# Designing a minibinder for a bacterial DUF4440 domain-containing protein

Target sequence: MNNDLNLVMLLERELLHPTTRANKQRIHALLSDDFQEVGASGQAFGKETVLAALPNESETTFSVHEMQAQQLSSDVILVTYRLEKHHAETMANSLRSSLWVRGSEHWKMRYHQGTLIR

Starting binder: MKLTKEDKKLFNSLDEEEKELLVNLAVDAYGGSSWGYGIAKLNIEKYFGKNEYGERVFKLMEFLARIIDKNNIHSYEELLKQ

Predicted complex (target, then binder):
Amino acid sequence: MNNDLNLVMLLERELLHPTTRANKQRIHALLSDDFQEVGASGQAFGKETVLAALPNESETTFSVHEMQAQQLSSDVILVTYRLEKHHAETMANSLRSSLWVRGSEHWKMRYHQGTLIR
Amino acid sequence: MKLTKEDKKLFNSLDEEEKELLVNLAVDAYGGSSWGYGIAKLNIEKYFGKNEYGERVFKLMEFLARIIDKNNIHSYEELLKQ
């Protein structure tokens, strides 16, 4: 049993929790310094942009479905899941992928991408 | 869902690059990124100003996000086909 897989899946869920998203220091700890995300629009952004955006991201909630984790190497884990994003009167479905990396002692998200689905 | 006359005027005053930016921000705000509304706010303030005009553009972006939701649109090119 790989306890790292369970830990990383918990960390992925934590990043979506409102308490964590209100905690800039915790987000800083969970994202690698070279973190990158690519949005469905094709626009890329990094950790600095995420940290700057946190004060403006409100009234959004998430439901996570079918999460799986796969060890790609001793220090790299792939996480995949379906996400429901709820904001005001809209709801979006997407398939999401994250790469988590371990440098010295802590797992950090290195890459995230979502694809909108119908 | 209906744009106000003022919202239509504002959207039509934007050049093509500005329209594409706004739709891309709306796509990501709708559901393309879990950080999308915050990122949209930052970009709109940078490009249109941290002022009344920028606030109007941000509200237009939010309205576009609802159109995107209701019409299942995922890109500027797709929106143009509507």

All structures and binding effects here are computed, so they are predictions, however plausible, and not measurements.

## Trial 1

Q: Would the A29M/L42D/N72A variant outcompete the starting binder for the target?

A: No, it is predicted to lose. The binder's Leu42 rests against target Ala52 and Ala53, whereas Asp42 only grazes target Asn56. A charge probably suits that nonpolar patch poorly, though the other mutations may contribute. Met29 keeps the backbone hydrogen bond to target Lys85, and Ala72 gives up a faint contact with target Arg118.

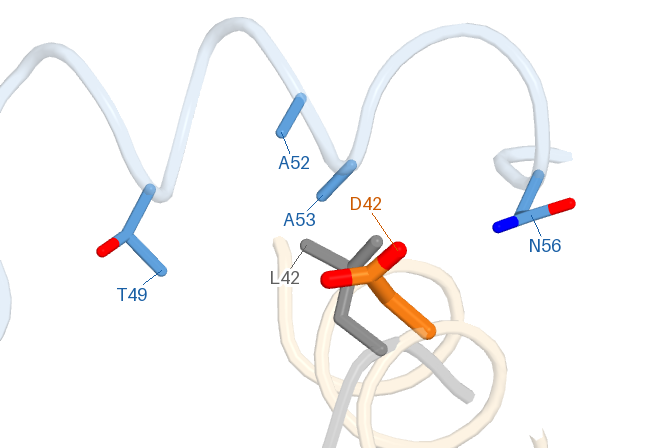
L42D beside target Thr49, Ala52, Ala53 and Asn56, with the old side chain gray, the new one orange and target residues blue. Each close-up shows one of several predicted models, with close polar atoms joined by dashes; the discussion ignores those that don't recur across predictions.

## Trial 2

Q: Should D28L/G31I/G36V go into the affinity-maturation round?

A: No; it seems to undermine predicted binding severely. The variant has no reliable modelled placement on the target. Leucine cannot make the side-chain hydrogen bonds that binder Asp28 forms with target Ala40 and Ser41. Branched residues replacing the glycines may also crowd or distort the binder's central loop.

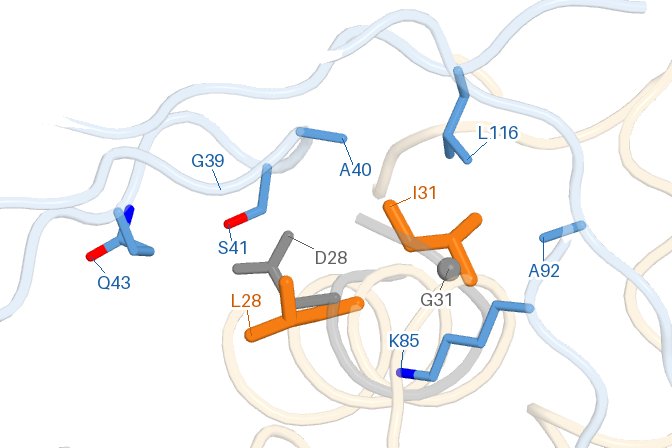
D28L and G31I, laid onto the earlier design's pose, near target Ala40, Ser41, Lys85 and Leu116.

## Trial 3

Q: Does G36A/H74F retain, exceed or fall short of the starting binder's affinity?

A: It exceeds it in the prediction, and becomes the running best. Binder His74 lies against target Leu116, and Phe74 reaches Arg118 as well. The nonpolar ring may cover this surface better, although its effect cannot be separated from that of Ala36, which only brushes target Lys85. Binder Ser34 gains a hydrogen bond to target Arg21, while some backbone bonds disappear.

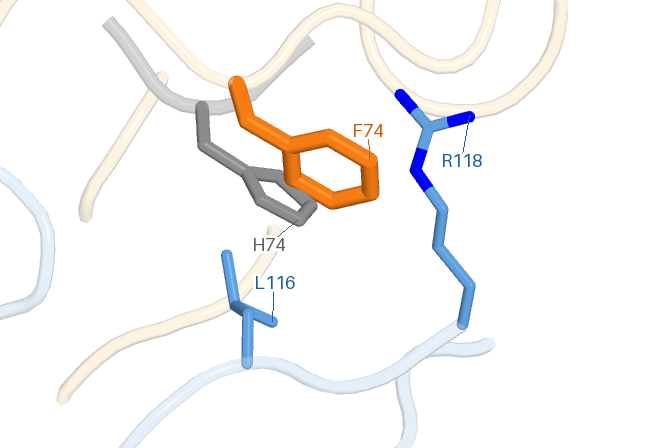
H74F beside target Leu116 and Arg118.

## Trial 4

Q: When you have a moment, how does S34T/L64I compare with the running best in affinity?

A: It matches it closely in the prediction, and is not kept. Binder Thr34 preserves serine's contacts with target Arg21 and Phe62 and adds Leu16, with no net benefit. Binder position 64 stays clear of the target.

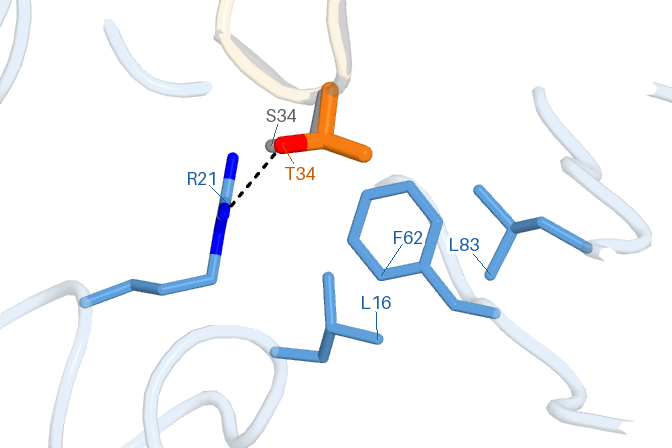
S34T among target Leu16, Arg21, Phe62 and Leu83.

## Trial 5

Q: Quick sanity check on S34T/A36G/I73V: gain, loss or wash?

A: A predicted gain, and the new running best. Binder Thr34 now sits against target Leu16, Phe62 and Arg96, and Val73 skims target Arg118. With glycine restored at 36, binder Gly31 again hydrogen-bonds to target Arg96, and binder Tyr30 engages target Met91. S34T brought no gain in the previous trial, so its companions or the combination may be responsible.

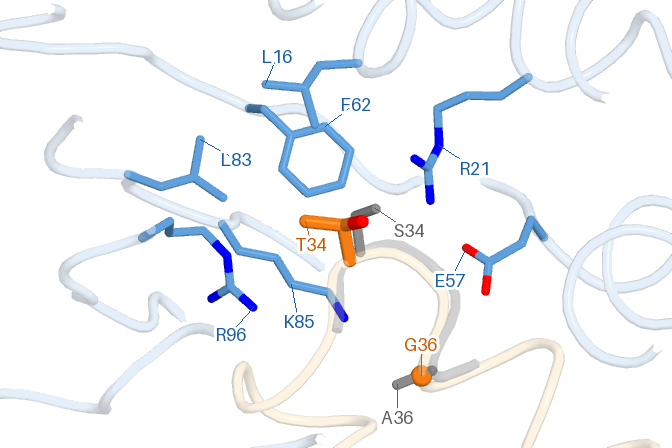
S34T and A36G near target Leu16, Arg21, Glu57, Phe62, Lys85 and Arg96.

## Trial 6

Q: Would A29V/S33E outcompete the running best?

A: No, it is expected to lose by a wide margin. Binder Ser33 hydrogen-bonds to target Glu37, whereas Glu33 puts a like charge beside it. That repulsion plausibly outweighs a new salt bridge to target Arg96. Val29 keeps its backbone bond to target Lys85, but neighbouring Tyr30 loses target Thr90 and Met91.

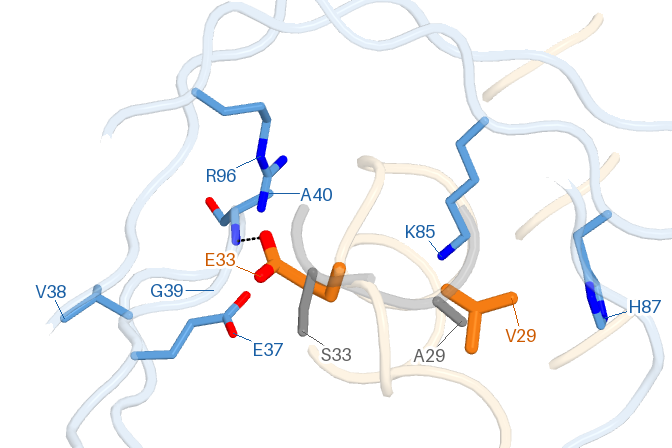
S33E and A29V near target Glu37, Ala40, Lys85 and Arg96.

## Trial 7

Q: Should V27I/N43K/E45D go into the affinity-maturation round?

A: Yes; it seems to boost predicted binding, and becomes the running best. Binder Ile27 covers target Ala40 and Ser41 as valine did, perhaps more fully. Binder Lys43 and Asp45 make no lasting target contact. A salt bridge appears between binder Arg66 and target Glu89, but the contacts do not reveal which mutation helps.

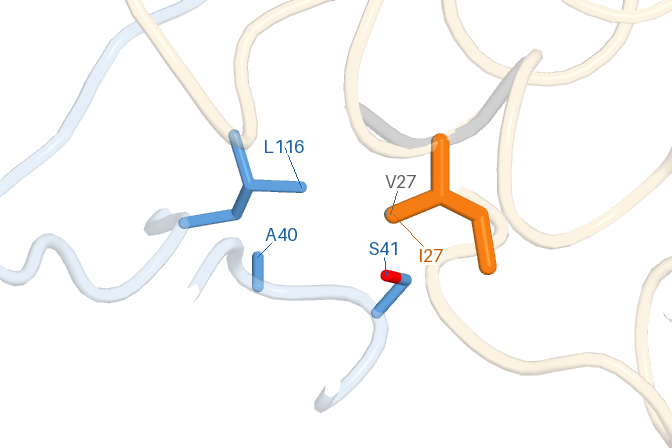
V27I beside target Ala40, Ser41 and Leu116.

## Trial 8

Q: Does D7E/F58Y retain, exceed or fall short of the running best's binding?

A: It retains it, as modelled, and the running best stands. Binder position 7 is away from the interface, and Tyr58 only grazes target Ser58. Both mutations are conservative and peripheral, which may explain the tie.

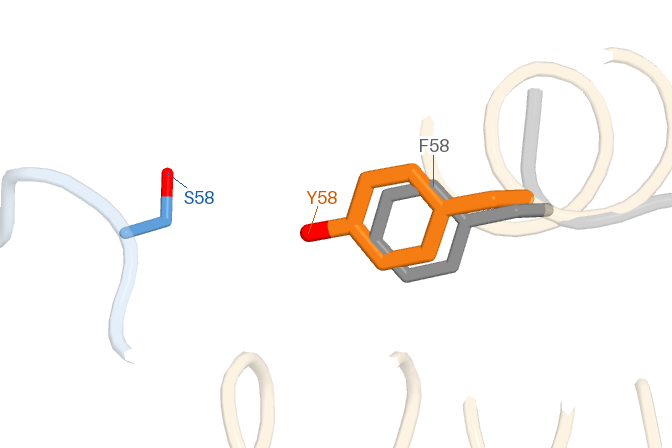
F58Y near target Ser58.

## Trial 9

Q: Could you tell me how A29M/G32Q/I39D compares with the running best in affinity?

A: It falls far short in the prediction. No dependable bound arrangement emerges. In the running best, binder Gly32 hydrogen-bonds through its backbone to target Ala40 and Arg96, where glutamine may not fit. Asp39 puts a charge where binder Ile39 covered target Phe45 and Thr49. Either could be damaging, and Met29 may add to the harm.

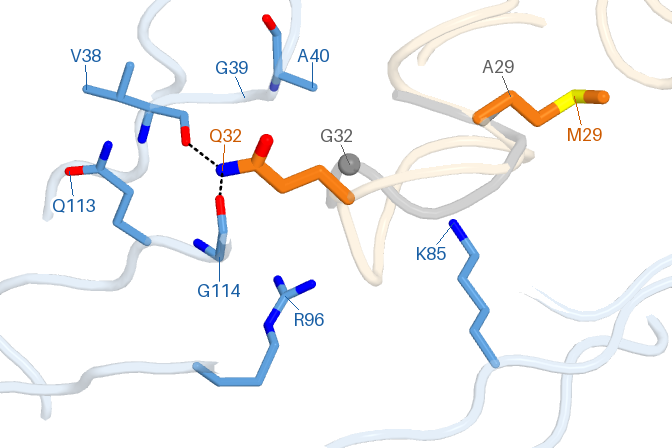
G32Q and A29M near target Gly39, Ala40, Lys85 and Arg96.

## Trial 10

Q: Quick check on Y47E/L64I/I67V: gain, loss or wash?

A: A predicted loss, so it is dropped. None of these binder positions holds a target contact before or after, so direct contacts do not explain it. Binder Ser33 and Trp35 do slip off target Phe45, hinting that altered packing within the binder shifts its binding face.

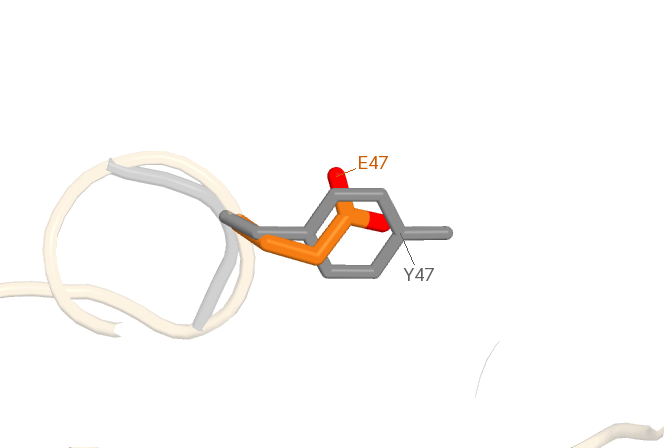
Y47E, with no target residue close enough to be drawn.

## Trial 11

Q: Would D28T/A29V/I39D outcompete the running best?

A: No, it is predicted to lose heavily. Its position on the target cannot be modelled with confidence. Threonine is probably too short to reproduce binder Asp28's bonds to target Ala40 and Ser41, and Asp39 again removes the nonpolar cover from target Phe45. Val29's share is unclear.

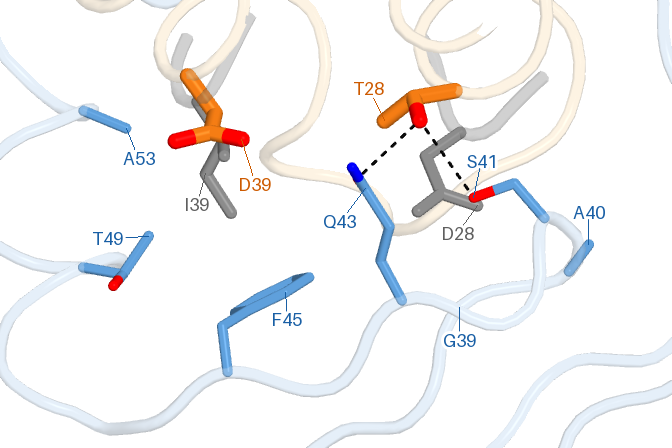
D28T and I39D near target Ala40, Ser41, Phe45 and Thr49.

## Trial 12

Q: Should I27S/D28N/D69H go into the affinity-maturation round?

A: No; it seems to weaken predicted binding. Binder Ser27 scarcely reaches target Ala40, and Asn28 keeps the hydrogen bond to Ala40 but loses target Gly39 and Ser41. His69 adds contact with target Met91, apparently too little to compensate.

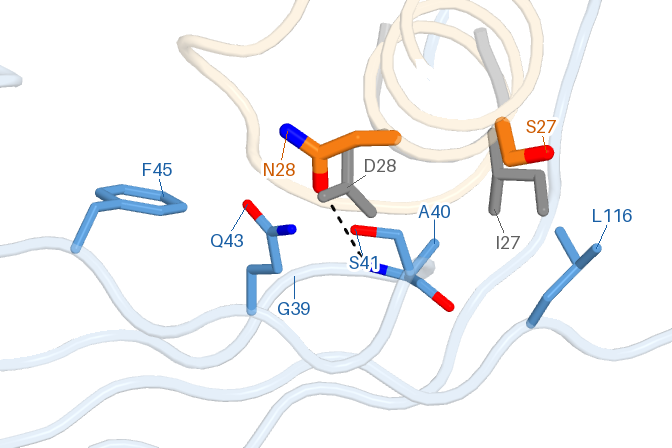
D28N and I27S near target Gly39, Ala40 and Ser41.

## Trial 13

Q: Does D7E/A65V retain, exceed or fall short of the running best's binding?

A: It is expected to retain it, and is not carried forward. Binder Glu7 makes no target contact, and Val65, like alanine, merely brushes target Thr90, leaving the interface essentially unchanged.

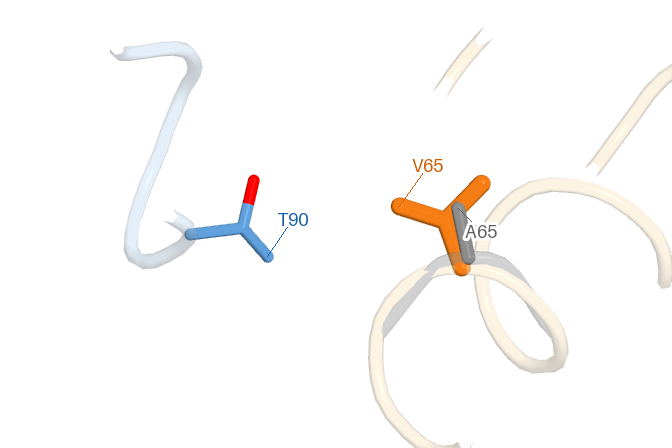
A65V near target Thr90.

## Trial 14

Q: When you have a moment, how does I27N/S33A/F74M compare with the running best in affinity?

A: It falls far below it in the prediction. Binder Asn27 loses target Ser41 and hardly meets Ala40. Ala33 lacks the hydroxyl that bonded to target Glu37, and Met74 keeps target Leu116 but releases Ile117 and Arg118. These losses probably add up.

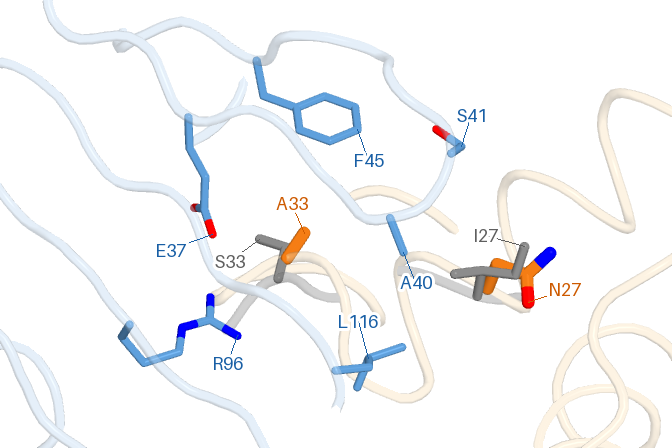
S33A and I27N near target Glu37, Ala40, Ser41 and Phe45.

## Trial 15

Q: Quick sanity check on N24F/W35R: gain, loss or wash?

A: A predicted loss, leaving the running best in place. Binder Trp35 nestles among the target's Arg21, Ile27, Phe45, Val50 and Leu54 and hydrogen-bonds to its Glu37. Arg35 keeps only Arg21 and Val50, and brings positive charge close to the former. It is the likelier cause, since binder Phe24 meets target Ser41 and Gln43 as asparagine did.

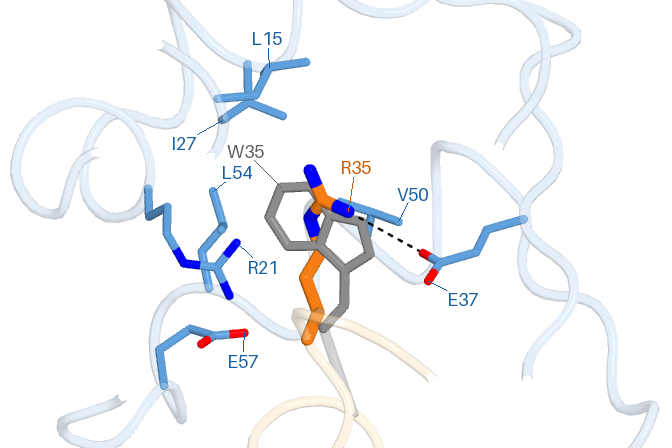
W35R among target Arg21, Ile27, Glu37, Val50 and Leu54.

## Trial 16

Q: Would T34S/D69S/F74K outcompete the running best?

A: No, it is expected to lose by a long way. Binder Ser34 gives up target Leu16 and Arg96, while Ser69 still meets target Thr90. Lys74 only skims target Leu116, and its charge may be unwelcome near Arg118. Binder Tyr30 also loses target Met91.

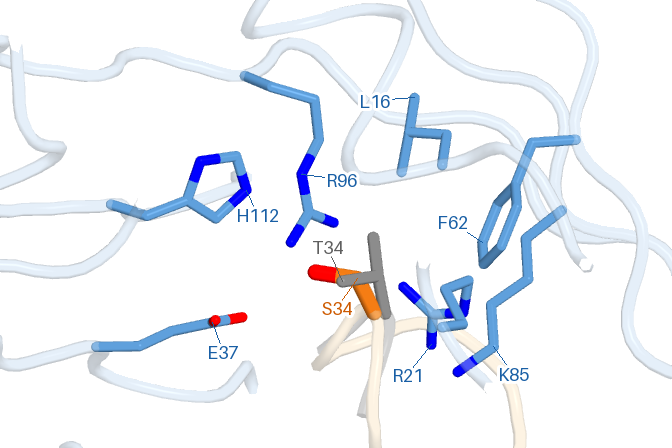
T34S near target Leu16, Arg21, Phe62 and Arg96.

## What this target wants from a binder

The best design overall comes from trial 7. It carries V27I/S34T/N43K/E45D/I73V/H74F and is predicted to bind far better than the start, with a confidently modelled interface.

Final binder: MKLTKEDKKLFNSLDEEEKELLVNLAIDAYGGSTWGYGIAKLKIDKYFGKNEYGERVFKLMEFLARIIDKNNVFSYEELLKQ

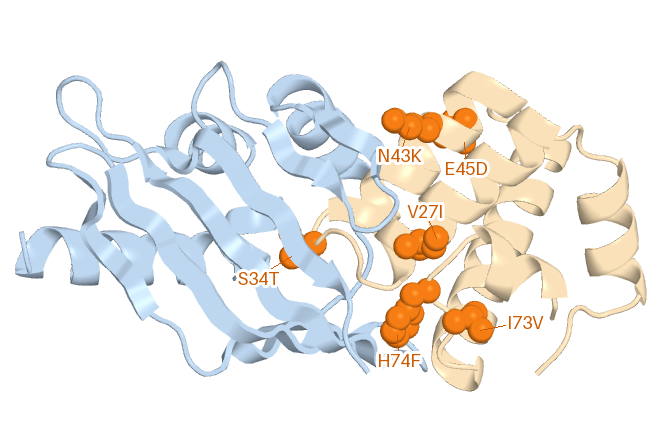
The final complex, with the target pale blue, the binder pale orange and side chains that differ from the start as orange spheres.

Mutations were always tested in groups, so preferences at single positions are inferences.

The predictions favor a compact, hydrogen-bonding centre in binder residues 28 to 34. Asp28 grips target Ala40 and Ser41, Gly31 and Gly32 offer their backbones to target Arg96, and Ser33 supplies a hydroxyl to target Glu37. Thr34 fits against target Leu16 and Phe62.

Around that centre, they favor nonpolar and aromatic binder side chains: Ile27 on target Ala40 and Ser41, Tyr30 along target residues 90 to 92, and Trp35 in the largely hydrophobic pocket beside target Phe45. Ile39 and Leu42 cover the neighbouring target surface, and Phe74 covers target residues 116 to 118.

They disfavor replacing binder Asp28, adding bulk at 31 or 32, placing polar residues at 27, and introducing charge at 33, 35, 39, 42 or 74. Conservative mutations at the binder's edges are often neutral, but even residues that never touch the target can cost predicted affinity.